Student: The target is a bacterial mobile element protein.

Target sequence: MAEALRQEGYRVNRKRVQRLMRLMGLKVFHPRPKRTSQKAKDHRIYPYLLRDRKVERPNEVWCSDITYIPVRGGYFYLVVVLDWYSRKVLSWGLSNTMEAGFCRKVLEEALEGYGKPEIFNTDQGSQYTSGEFLEVLEEAGVAISMDGRGRRQDNRIVERFWRSLKYECVYLLEFEGGKEAREAIGRWIERYNRERPHFGLGGRTPDEVYFGGNLPEV

Starting minibinder sequence: MRKFTPEEREEMRERFEIVAEHVADKPALAAFLEQARRFLENDPDVSTQIIYEMFEDIFFYLLREAEQ

Structure prediction before any mutation:
């Protein structure tokens, strides 16, 4: 993708692109380095496995991340499991607490629905380094990969996903509570998987790439 | 999901033309823009979010190249 764009001379002045975005009513932004791993006390750390790996098929690599979702009077935690190649959300969950097992439950739902990946990648957050979470992956025979502290480039797909979800759903609707948030986020994720074409996927949707033309009837 | 009003559809035609000028020499982006145009022209119920997200992809790639 990036090589083809360079070969075709897709260079554009930054100020001109920013002007186009304003003309279209889109906010100008830069991806910012953010979300640093927070090391959990007494945790298990695994090496990063994806440094020079070109991910070439669905279910080769899955990843997971957690973010806040603001609601009136507070916030909820949202966790997702994504297939890296297709960008499909395989499972997700919303909870008002960061209880042990929250991330495990969402992982188990992805495994139940979609089988297993070869590699599972996360940051080094306390939820992802807990024995409770890691044992699910180990028992399934999944290789565990973890980002180093401060590395952001390897989570670009998840960062773009969070940005889209937040600016296109979460921040626009100003949720009253968890029920409304869950319903709206669920509809948004369903549309994202089924209907959202991605330039990086050659104009295909996450479902089209994940299922390879064998789309389930829904 | 919100749909385009008739007035918004008229405005979008001009916006497509402007963006088309900026991707005219970039066949992959031009094809993706044309896909978005066909969605707008052929689906009266297309979500405004789908179309704006496709534009964001185009601008993300244009902006990333401009920053190199």
């Amino acid at each position: 993708m990036a090589e083809a764009l360079r070969q075709e001379g897709y260079r554009v002045n930054r100020k001109r692109v920013q002007r186009l975005m304003r003309l279209m009513g889109l906010k100008v932004f830069h991806p910012r380095p953010k979300r640093t791993s927070q090391k959990a006390k007494d945790h298990r750390i695994y090496p990063y496995l994806l440094r020079d790996r070109k991910v070439e098929r669905p279910n080769e690599v899955w990843c997971s991340d957690i973010t806040y979702i603001p609601v009136r009077g507070g916030y909820f935690y949202l966790v997702v499991v994504l297939d890296w190649y297709s960008r499909k959300v395989l499972s997700w969950g919303l909870s008002n607490t960061m209880e042990a097992g929250f991330c495990r439950k969402v992982l188990e739902e992805a495994l139940e629905g979609y089988g297993k990946p070869e590699i599972f990648n996360t940051d080094q957050g306390s939820q992802y380094t807990s024995g409770e979470f890691l044992e699910v992956l180990e028992e399934a025979g999944v290789a565990i990969s973890m980002d180093g502290r401060g590395r952001r480039q390897d989570n670009r797909i998840v960062e773009r996903f969070w940005r889209s979800l937040k600016y296109e759903c979460v921040y626009l609707l100003e949720f009253e509570g968890g029920k409304e948030a869950r319903e709206a986020i669920g509809r948004w994720i369903e549309r994202y998987n089924r209907e959202r074409p991605h330039f990086g996927l050659g104009g295909r949707t996450p479902d089209e790439v994940y299922f390879g033309g064998n789309l389930p009837e829904v | 999901m919100r749909k385009f009003t008739p007035e918004e559809r008229e405005e979008m035609r001009e916006r497509f033309e402007i963006v088309a000028e900026h991707v005219a020499d970039k066949p992959a982006l031009a094809a993706f823009l044309e896909q978005a145009r066909r969605f707008l022209e052929n689906d009266p119920d297309v979500s405004t979010q789908i179309i704006y997200e496709m534009f964001e992809d185009i601008f993300f790639y244009l902006l990333r190249e401009a920053e190199q």

Every structure and outcome here is a computed prediction rather than a laboratory measurement.

The first mutant is F39A. The binder's Phe39, in helix 2, rests against the target's Pro197. What does the change do to predicted binding?

Tutor: Predicted binding weakens, and the mutant has no reliable placement on the target. Aromatic rings stack well on proline, and alanine is probably too short to reach it. The starting design remains the parent, the best design so far.

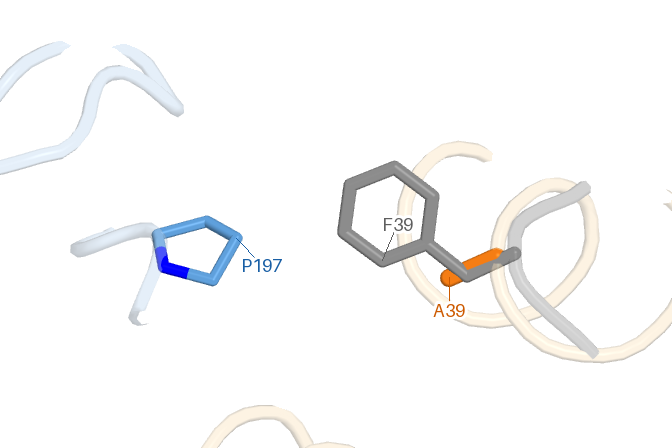
F39A overlaid on the parent's pose near target Pro197, with the old side chain gray, the new one orange and the target blue. The close-ups each come from a single predicted structure, whose polar contacts are dashed; some don't hold up in repeat predictions, and the text doesn't count them.

Student: Binder Asp57, in helix 3, forms salt bridges with target Arg160 and Arg196. It also touches target Phe199 and hydrogen-bonds to its backbone. Is D57N expected to improve binding, or is it a liability?

Tutor: It's a predicted liability, and the bound arrangement becomes uncertain. Asparagine has nearly the same shape but no charge, which suggests that charge matters beside these arginines.

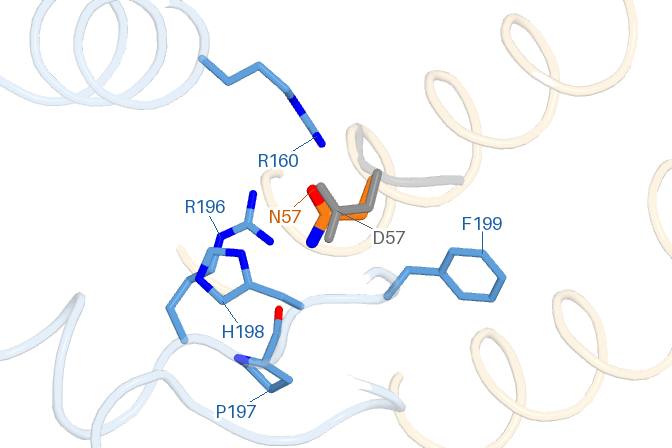
D57N overlaid on the parent's pose, with target Arg160, Arg196 and Phe199.

Student: Binder Pro27, in helix 2, has no consistent contact with the target. Does the P27Y mutant lose predicted affinity?

Tutor: Yes, predicted affinity falls. No dependable pose emerges, so contacts don't explain the loss. Proline may help shape this part of the binder, but that is conjecture.

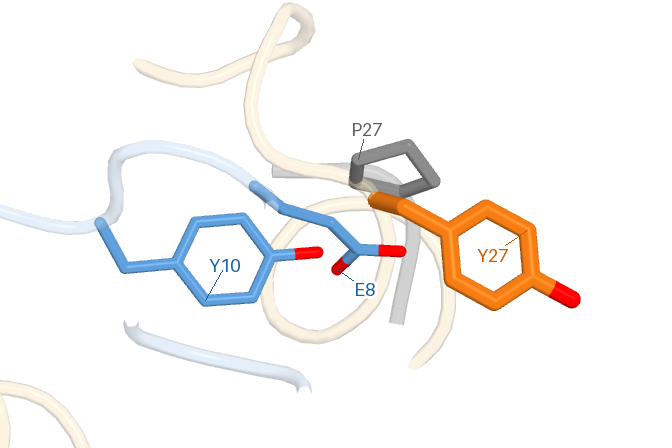
P27Y overlaid on the parent's pose, with target Glu8 and Tyr10.

Student: Binder Gln35, in helix 2, lies against target Gly203 and hydrogen-bonds to its backbone. What consequence does Q35S have?

Tutor: Modelled binding becomes weaker, and the binder's position is unclear. Serine can form hydrogen bonds too, but it probably cannot span the distance that glutamine does.

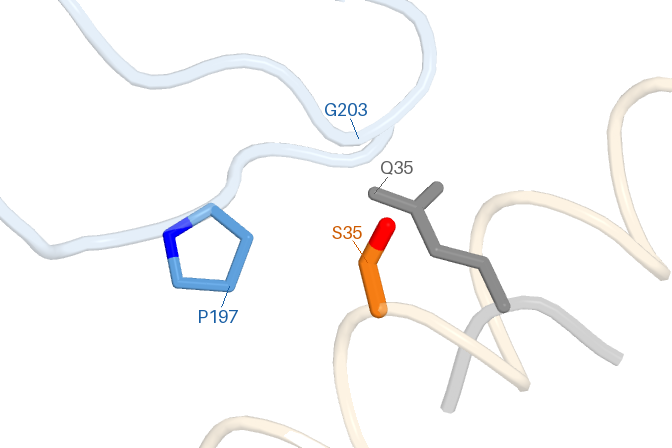
Q35S with target Pro197 and Gly203.

Student: D57S returns to the binder aspartate that contacts target Arg160, Arg196 and Phe199. Does it help or hurt?

Tutor: It hurts predicted binding, again leaving no trustworthy pose. Neither neutral polar replacement matches aspartate, which strengthens the case for a negative charge here.

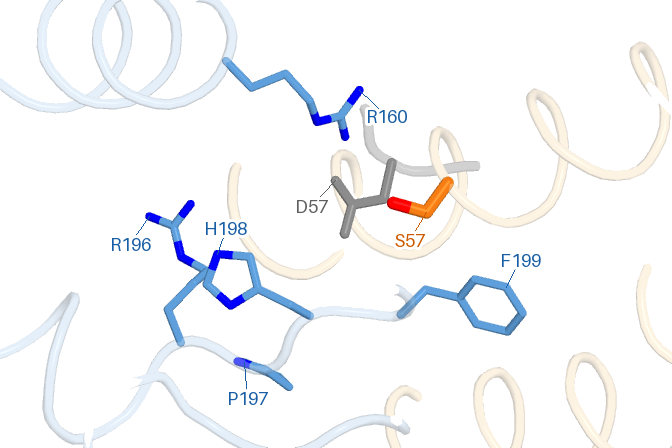
D57S with target Arg160, Arg196 and Phe199.

Student: Binder Glu56, in helix 3, touches target Leu26 and forms a salt bridge with target Arg163. Does the E56I mutant lose modelled affinity?

Tutor: No, it is predicted to gain affinity, and it becomes the parent. Ile56 only grazes target Leu26 and Glu168, and binder Asp57 loses its bridge to target Arg160, so the contacts offer no clear explanation. Perhaps an uncharged, nonpolar side chain sits more comfortably between a leucine and an acid.

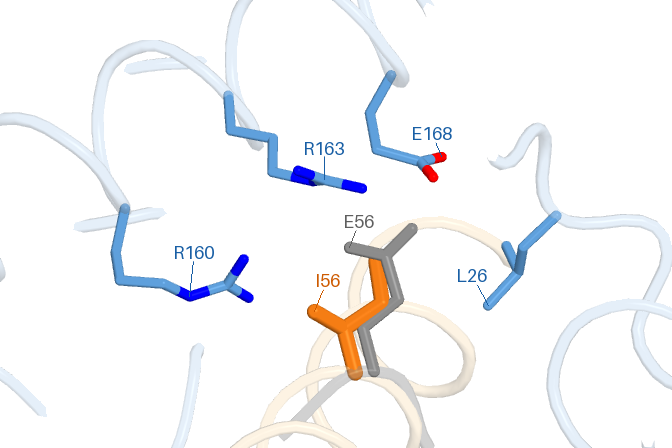
E56I with target Leu26, Arg160, Arg163 and Glu168.

Student: Binder Ala28, in helix 2, sits against target Phe199. How does A28I affect the new parent?

Tutor: Predicted binding becomes much weaker, and the mutant cannot be placed with confidence. Isoleucine branches right next to the backbone, and that shape may fit poorly where the helix meets the target's ring.

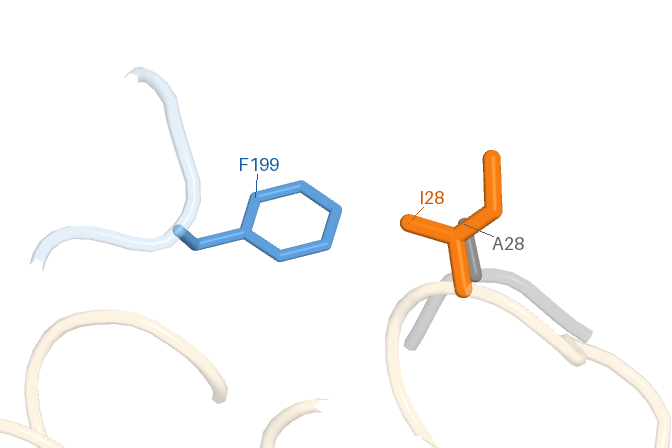
A28I with target Phe199.

Student: Binder Arg64, in helix 3, lies against target Arg156, which is also positively charged. Is R64E an improvement or a liability?

Tutor: It greatly improves predicted binding. Glu64 forms salt bridges with target Arg160 and Arg163, so the likely reason is that repulsion gives way to attraction. Binder Phe60 also trades its contact with target Arg160 for one with Tyr167, while target Arg196 loses its packing with binder Ile50 and its salt bridge with binder Glu53. The parent is now E56I/R64E.

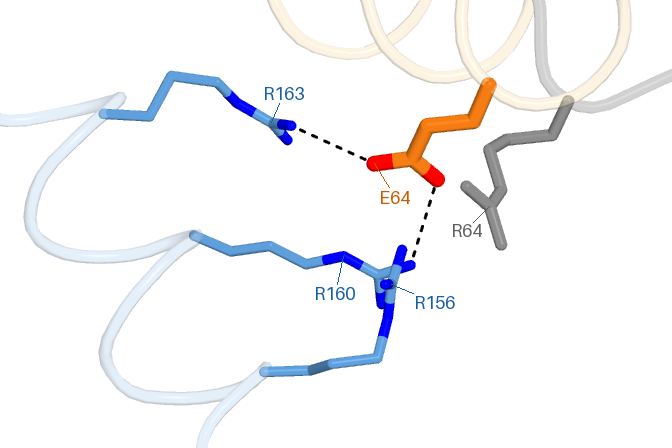
R64E with target Arg156, Arg160 and Arg163.

Student: In this parent, binder Phe60 in helix 3 leans on target Arg163 and Tyr167. Does F60I cost predicted affinity?

Tutor: Yes, the predicted loss is large. Ile60 still touches both residues and adds target Ser164. Among other shifts, binder Asp57 gains packing against target Arg196 but loses it against Phe199. A flat ring probably suits the arginine and tyrosine in a way that a branched aliphatic group cannot.

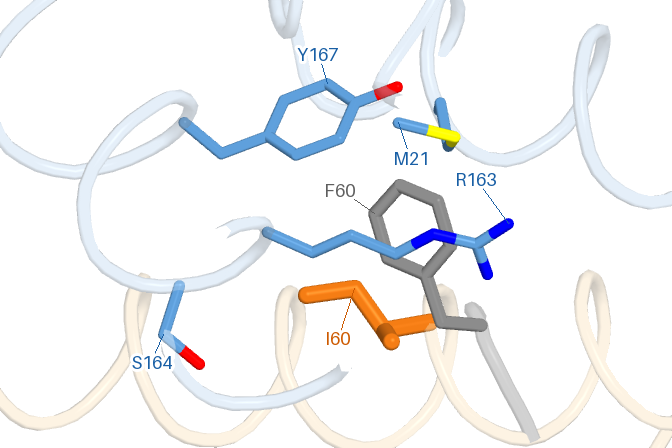
F60I with target Met21, Arg163, Ser164 and Tyr167.

Student: What happens when F60V puts valine in place of that same ring against target Arg163 and Tyr167?

Tutor: Computed binding weakens. Val60 makes only glancing contact with target Arg163, consistent with the ring being useful. The contacts don't settle why valine costs less than isoleucine.

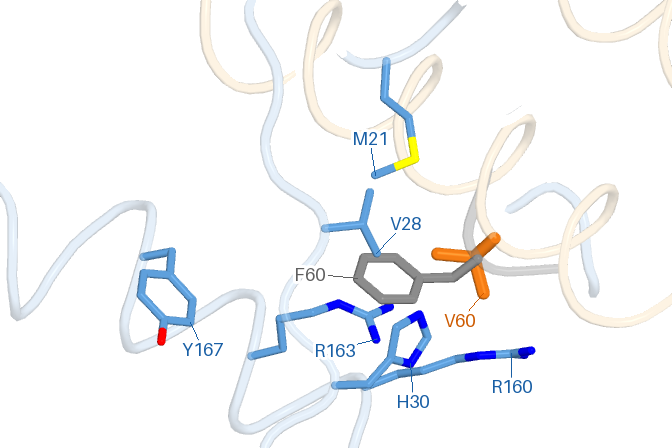
F60V with target Met21, Arg160, Arg163 and Tyr167.

Student: Binder Ile18, in helix 1, just brushes target Leu20. Is I18W a benefit or a liability?

Tutor: Neither; predicted binding stays about the same. Trp18 lies against target Leu20 and Leu23, but covering more of this nonpolar surface seems to add little. The parent keeps isoleucine.

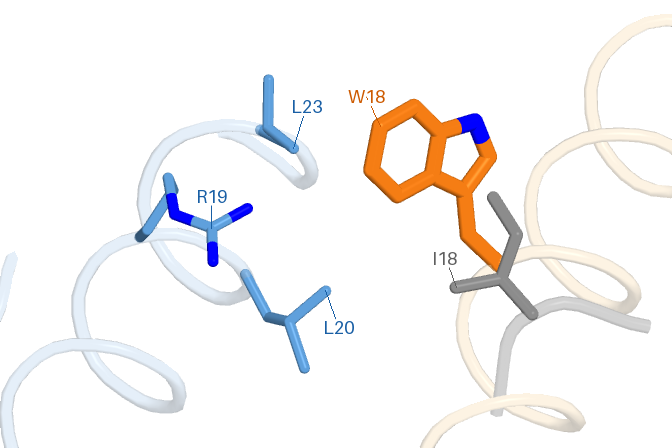
I18W with target Arg19, Leu20 and Leu23.

Student: F60E puts an acid where the binder's ring meets target Arg163 and Tyr167. Does this mutant lose computed affinity?

Tutor: Yes, computed affinity drops. Glu60 forms salt bridges with target Arg160 and Arg163, and binder Ile50 and Glu53 recover their lost interactions with target Arg196. However, binder Glu64 loses its bridge to target Arg163. The two acids may compete, and the new bridges apparently don't make up for the ring.

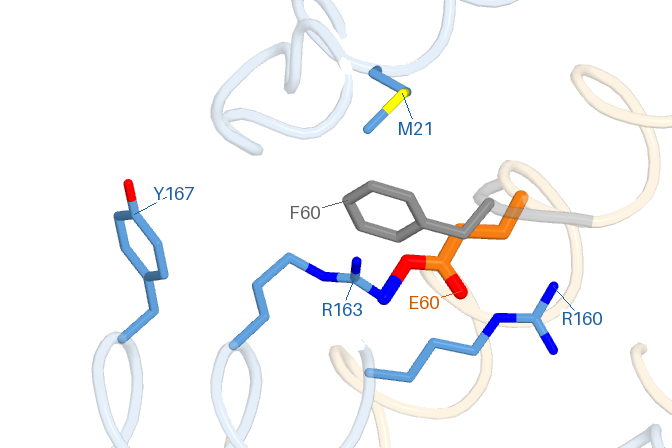
F60E with target Arg160, Arg163 and Tyr167.

Student: Back at binder Ile18, with its light touch on target Leu20, what is the effect of I18L?

Tutor: Predicted binding is essentially unchanged, so the parent stays. Leu18 meets target Leu20 more fully. With isoleucine, leucine and tryptophan faring alike, this position appears tolerant of different nonpolar shapes.

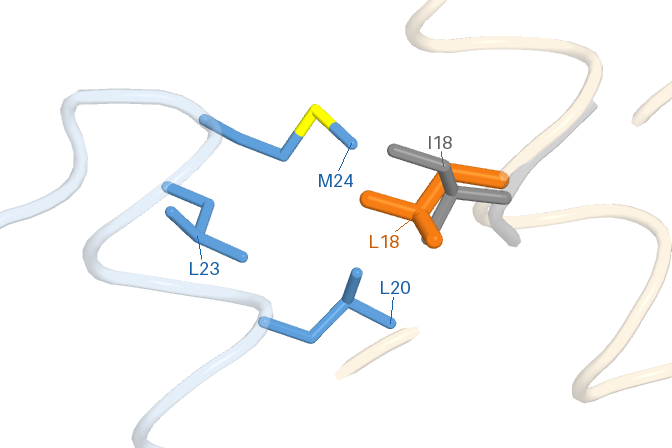
I18L with target Leu20, Leu23 and Met24.

Student: Binder Glu64 pairs with target Arg160 and Arg163. Does E64Y improve modelled binding or impair it?

Tutor: It impairs modelled binding severely. Tyr64 touches both arginines and hydrogen-bonds to Arg163, but the salt bridges are gone. Binder Lys26 also ends up near the like-charged target Arg16. Since glutamate outdoes both arginine and tyrosine, negative charge is probably what counts at position 64.

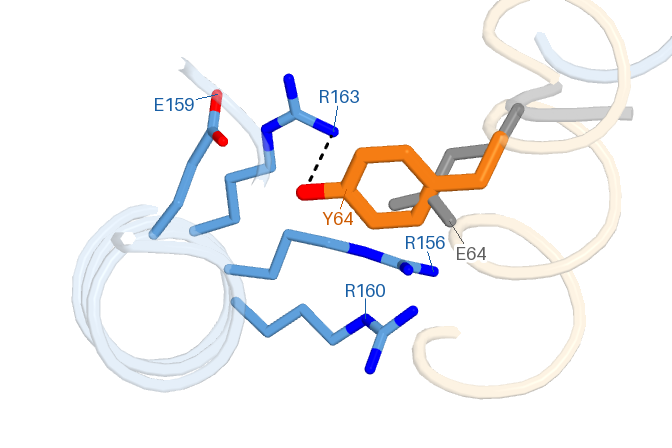
E64Y with target Arg156, Arg160 and Arg163.

Student: Binder Tyr61, in helix 3, rests on target Phe199. Is the Y61E mutant expected to lose affinity?

Tutor: No, it is expected to gain affinity. Glu61 keeps the contact with target Phe199 and adds a salt bridge to target Arg160. The gain plausibly comes from matching more of the target's positive charge without giving up the packing. The parent becomes E56I/Y61E/R64E.

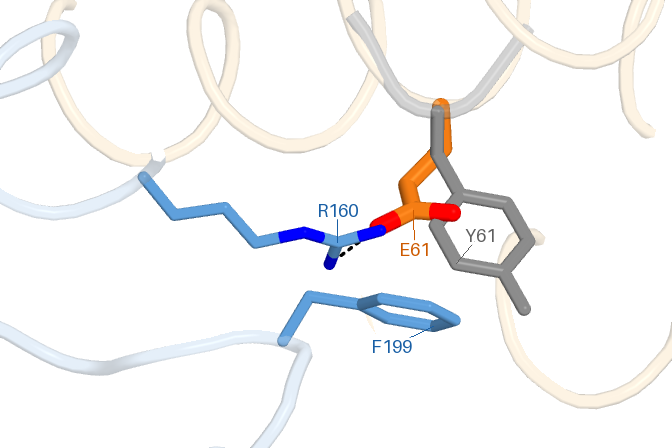
Y61E with target Arg160 and Phe199.

Student: Binder Ala28 still touches target Phe199. What consequence does A28K have?

Tutor: Practically none for predicted binding, and alanine stays. Lys28 also lies against target Phe199. Size alone therefore seems not to explain the A28I result: a flexible, unbranched chain may adapt where isoleucine cannot, although the two mutants have different parents.

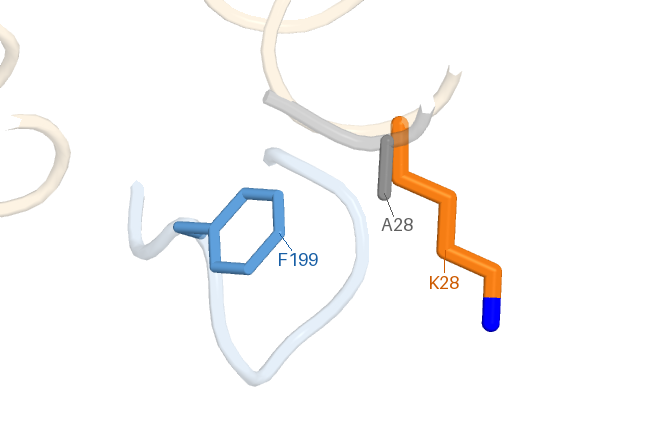
A28K with target Phe199.

Student: Binder Phe55, in helix 3, contacts target Met24. Does F55L help, or is it a liability?

Tutor: Neither; it is predicted to be neutral and isn't carried forward. Leu55 has no persistent contact with the target, which suggests that this ring contributes little at the interface.

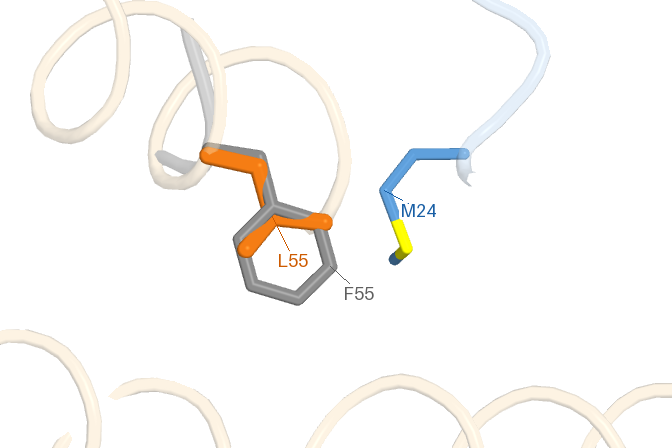
F55L with target Met24.

Student: Binder Glu53, in helix 3, forms a salt bridge with target Arg191 and lies against target Arg196 and the like-charged Glu168. Its backbone also hydrogen-bonds to that Arg196. Does the E53G mutant lose predicted affinity?

Tutor: No, predicted affinity rises, and the change is kept. Gly53 retains only the backbone hydrogen bond. Binder Gln49 now touches target Trp188 and Arg191 and hydrogen-bonds to the Trp188 backbone, while binder Ile50 loses contact with target Pro197. Glycine usually destabilizes a helix, but relieving repulsion from target Glu168 and making room for a closer fit may outweigh that.

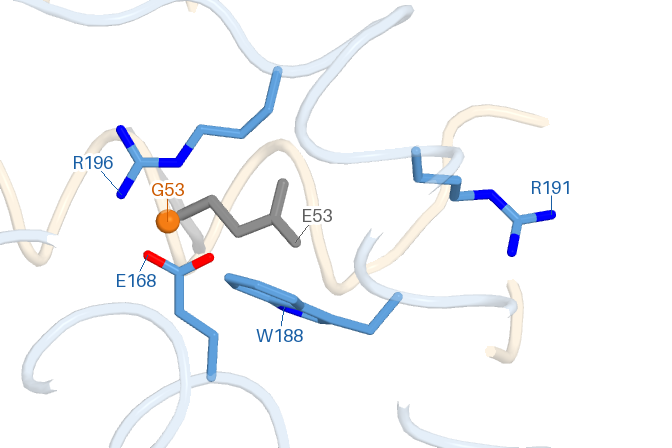
E53G with target Glu168, Trp188, Arg191 and Arg196.

Student: Which design is best overall?

Tutor: The one carrying E53G/E56I/Y61E/R64E, with all four changes in helix 3. It is predicted to bind far better than the starting design, and its interface is modelled with confidence.

Final sequence: MRKFTPEEREEMRERFEIVAEHVADKPALAAFLEQARRFLENDPDVSTQIIYGMFIDIFFELLEEAEQ

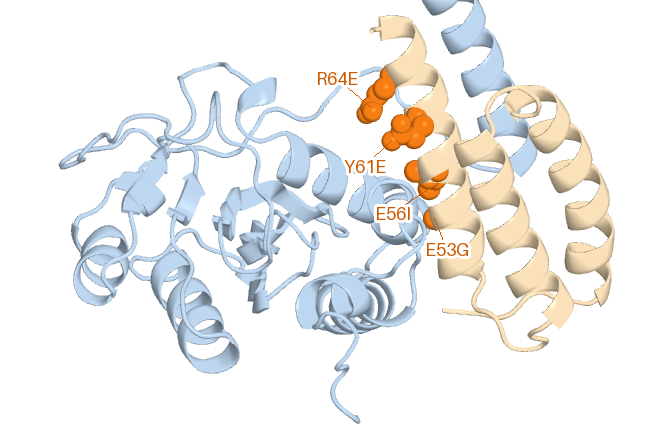
The whole final complex, with the target pale blue, the binder pale orange and the side chains that differ from the start as orange spheres.

Student: So what does this target want from a binder?

Tutor: The predictions favor acids on helix 3 facing the target's arginines. In the final design, binder Asp57 pairs with target Arg196, Glu61 with Arg160, and Glu64 with Arg160 and Arg163. Placement matters, though. Near target Glu168, glycine at binder position 53 and isoleucine at 56 are preferred to glutamate, and position 60 does best with phenylalanine against target Arg163 and Tyr167.

On helix 2, they favor binder Phe39 against target Pro197, binder Gln35 reaching the backbone of target Gly203, and alanine or lysine at binder position 28 beside target Phe199. Binder Pro27 is preferred to tyrosine for unclear reasons. Binder Phe32 covers the target loop around His198, and binder Phe59 covers the nonpolar patch around target Met21 and Met24, but no mutant tests their importance. Binder positions 18 and 55 tolerate the nonpolar replacements tried.

The predictions argue against removing the binder's negative charge at 57 or 64, shortening the side chains at 35 or 39, putting isoleucine at 28, or giving up the aromatic ring at 60.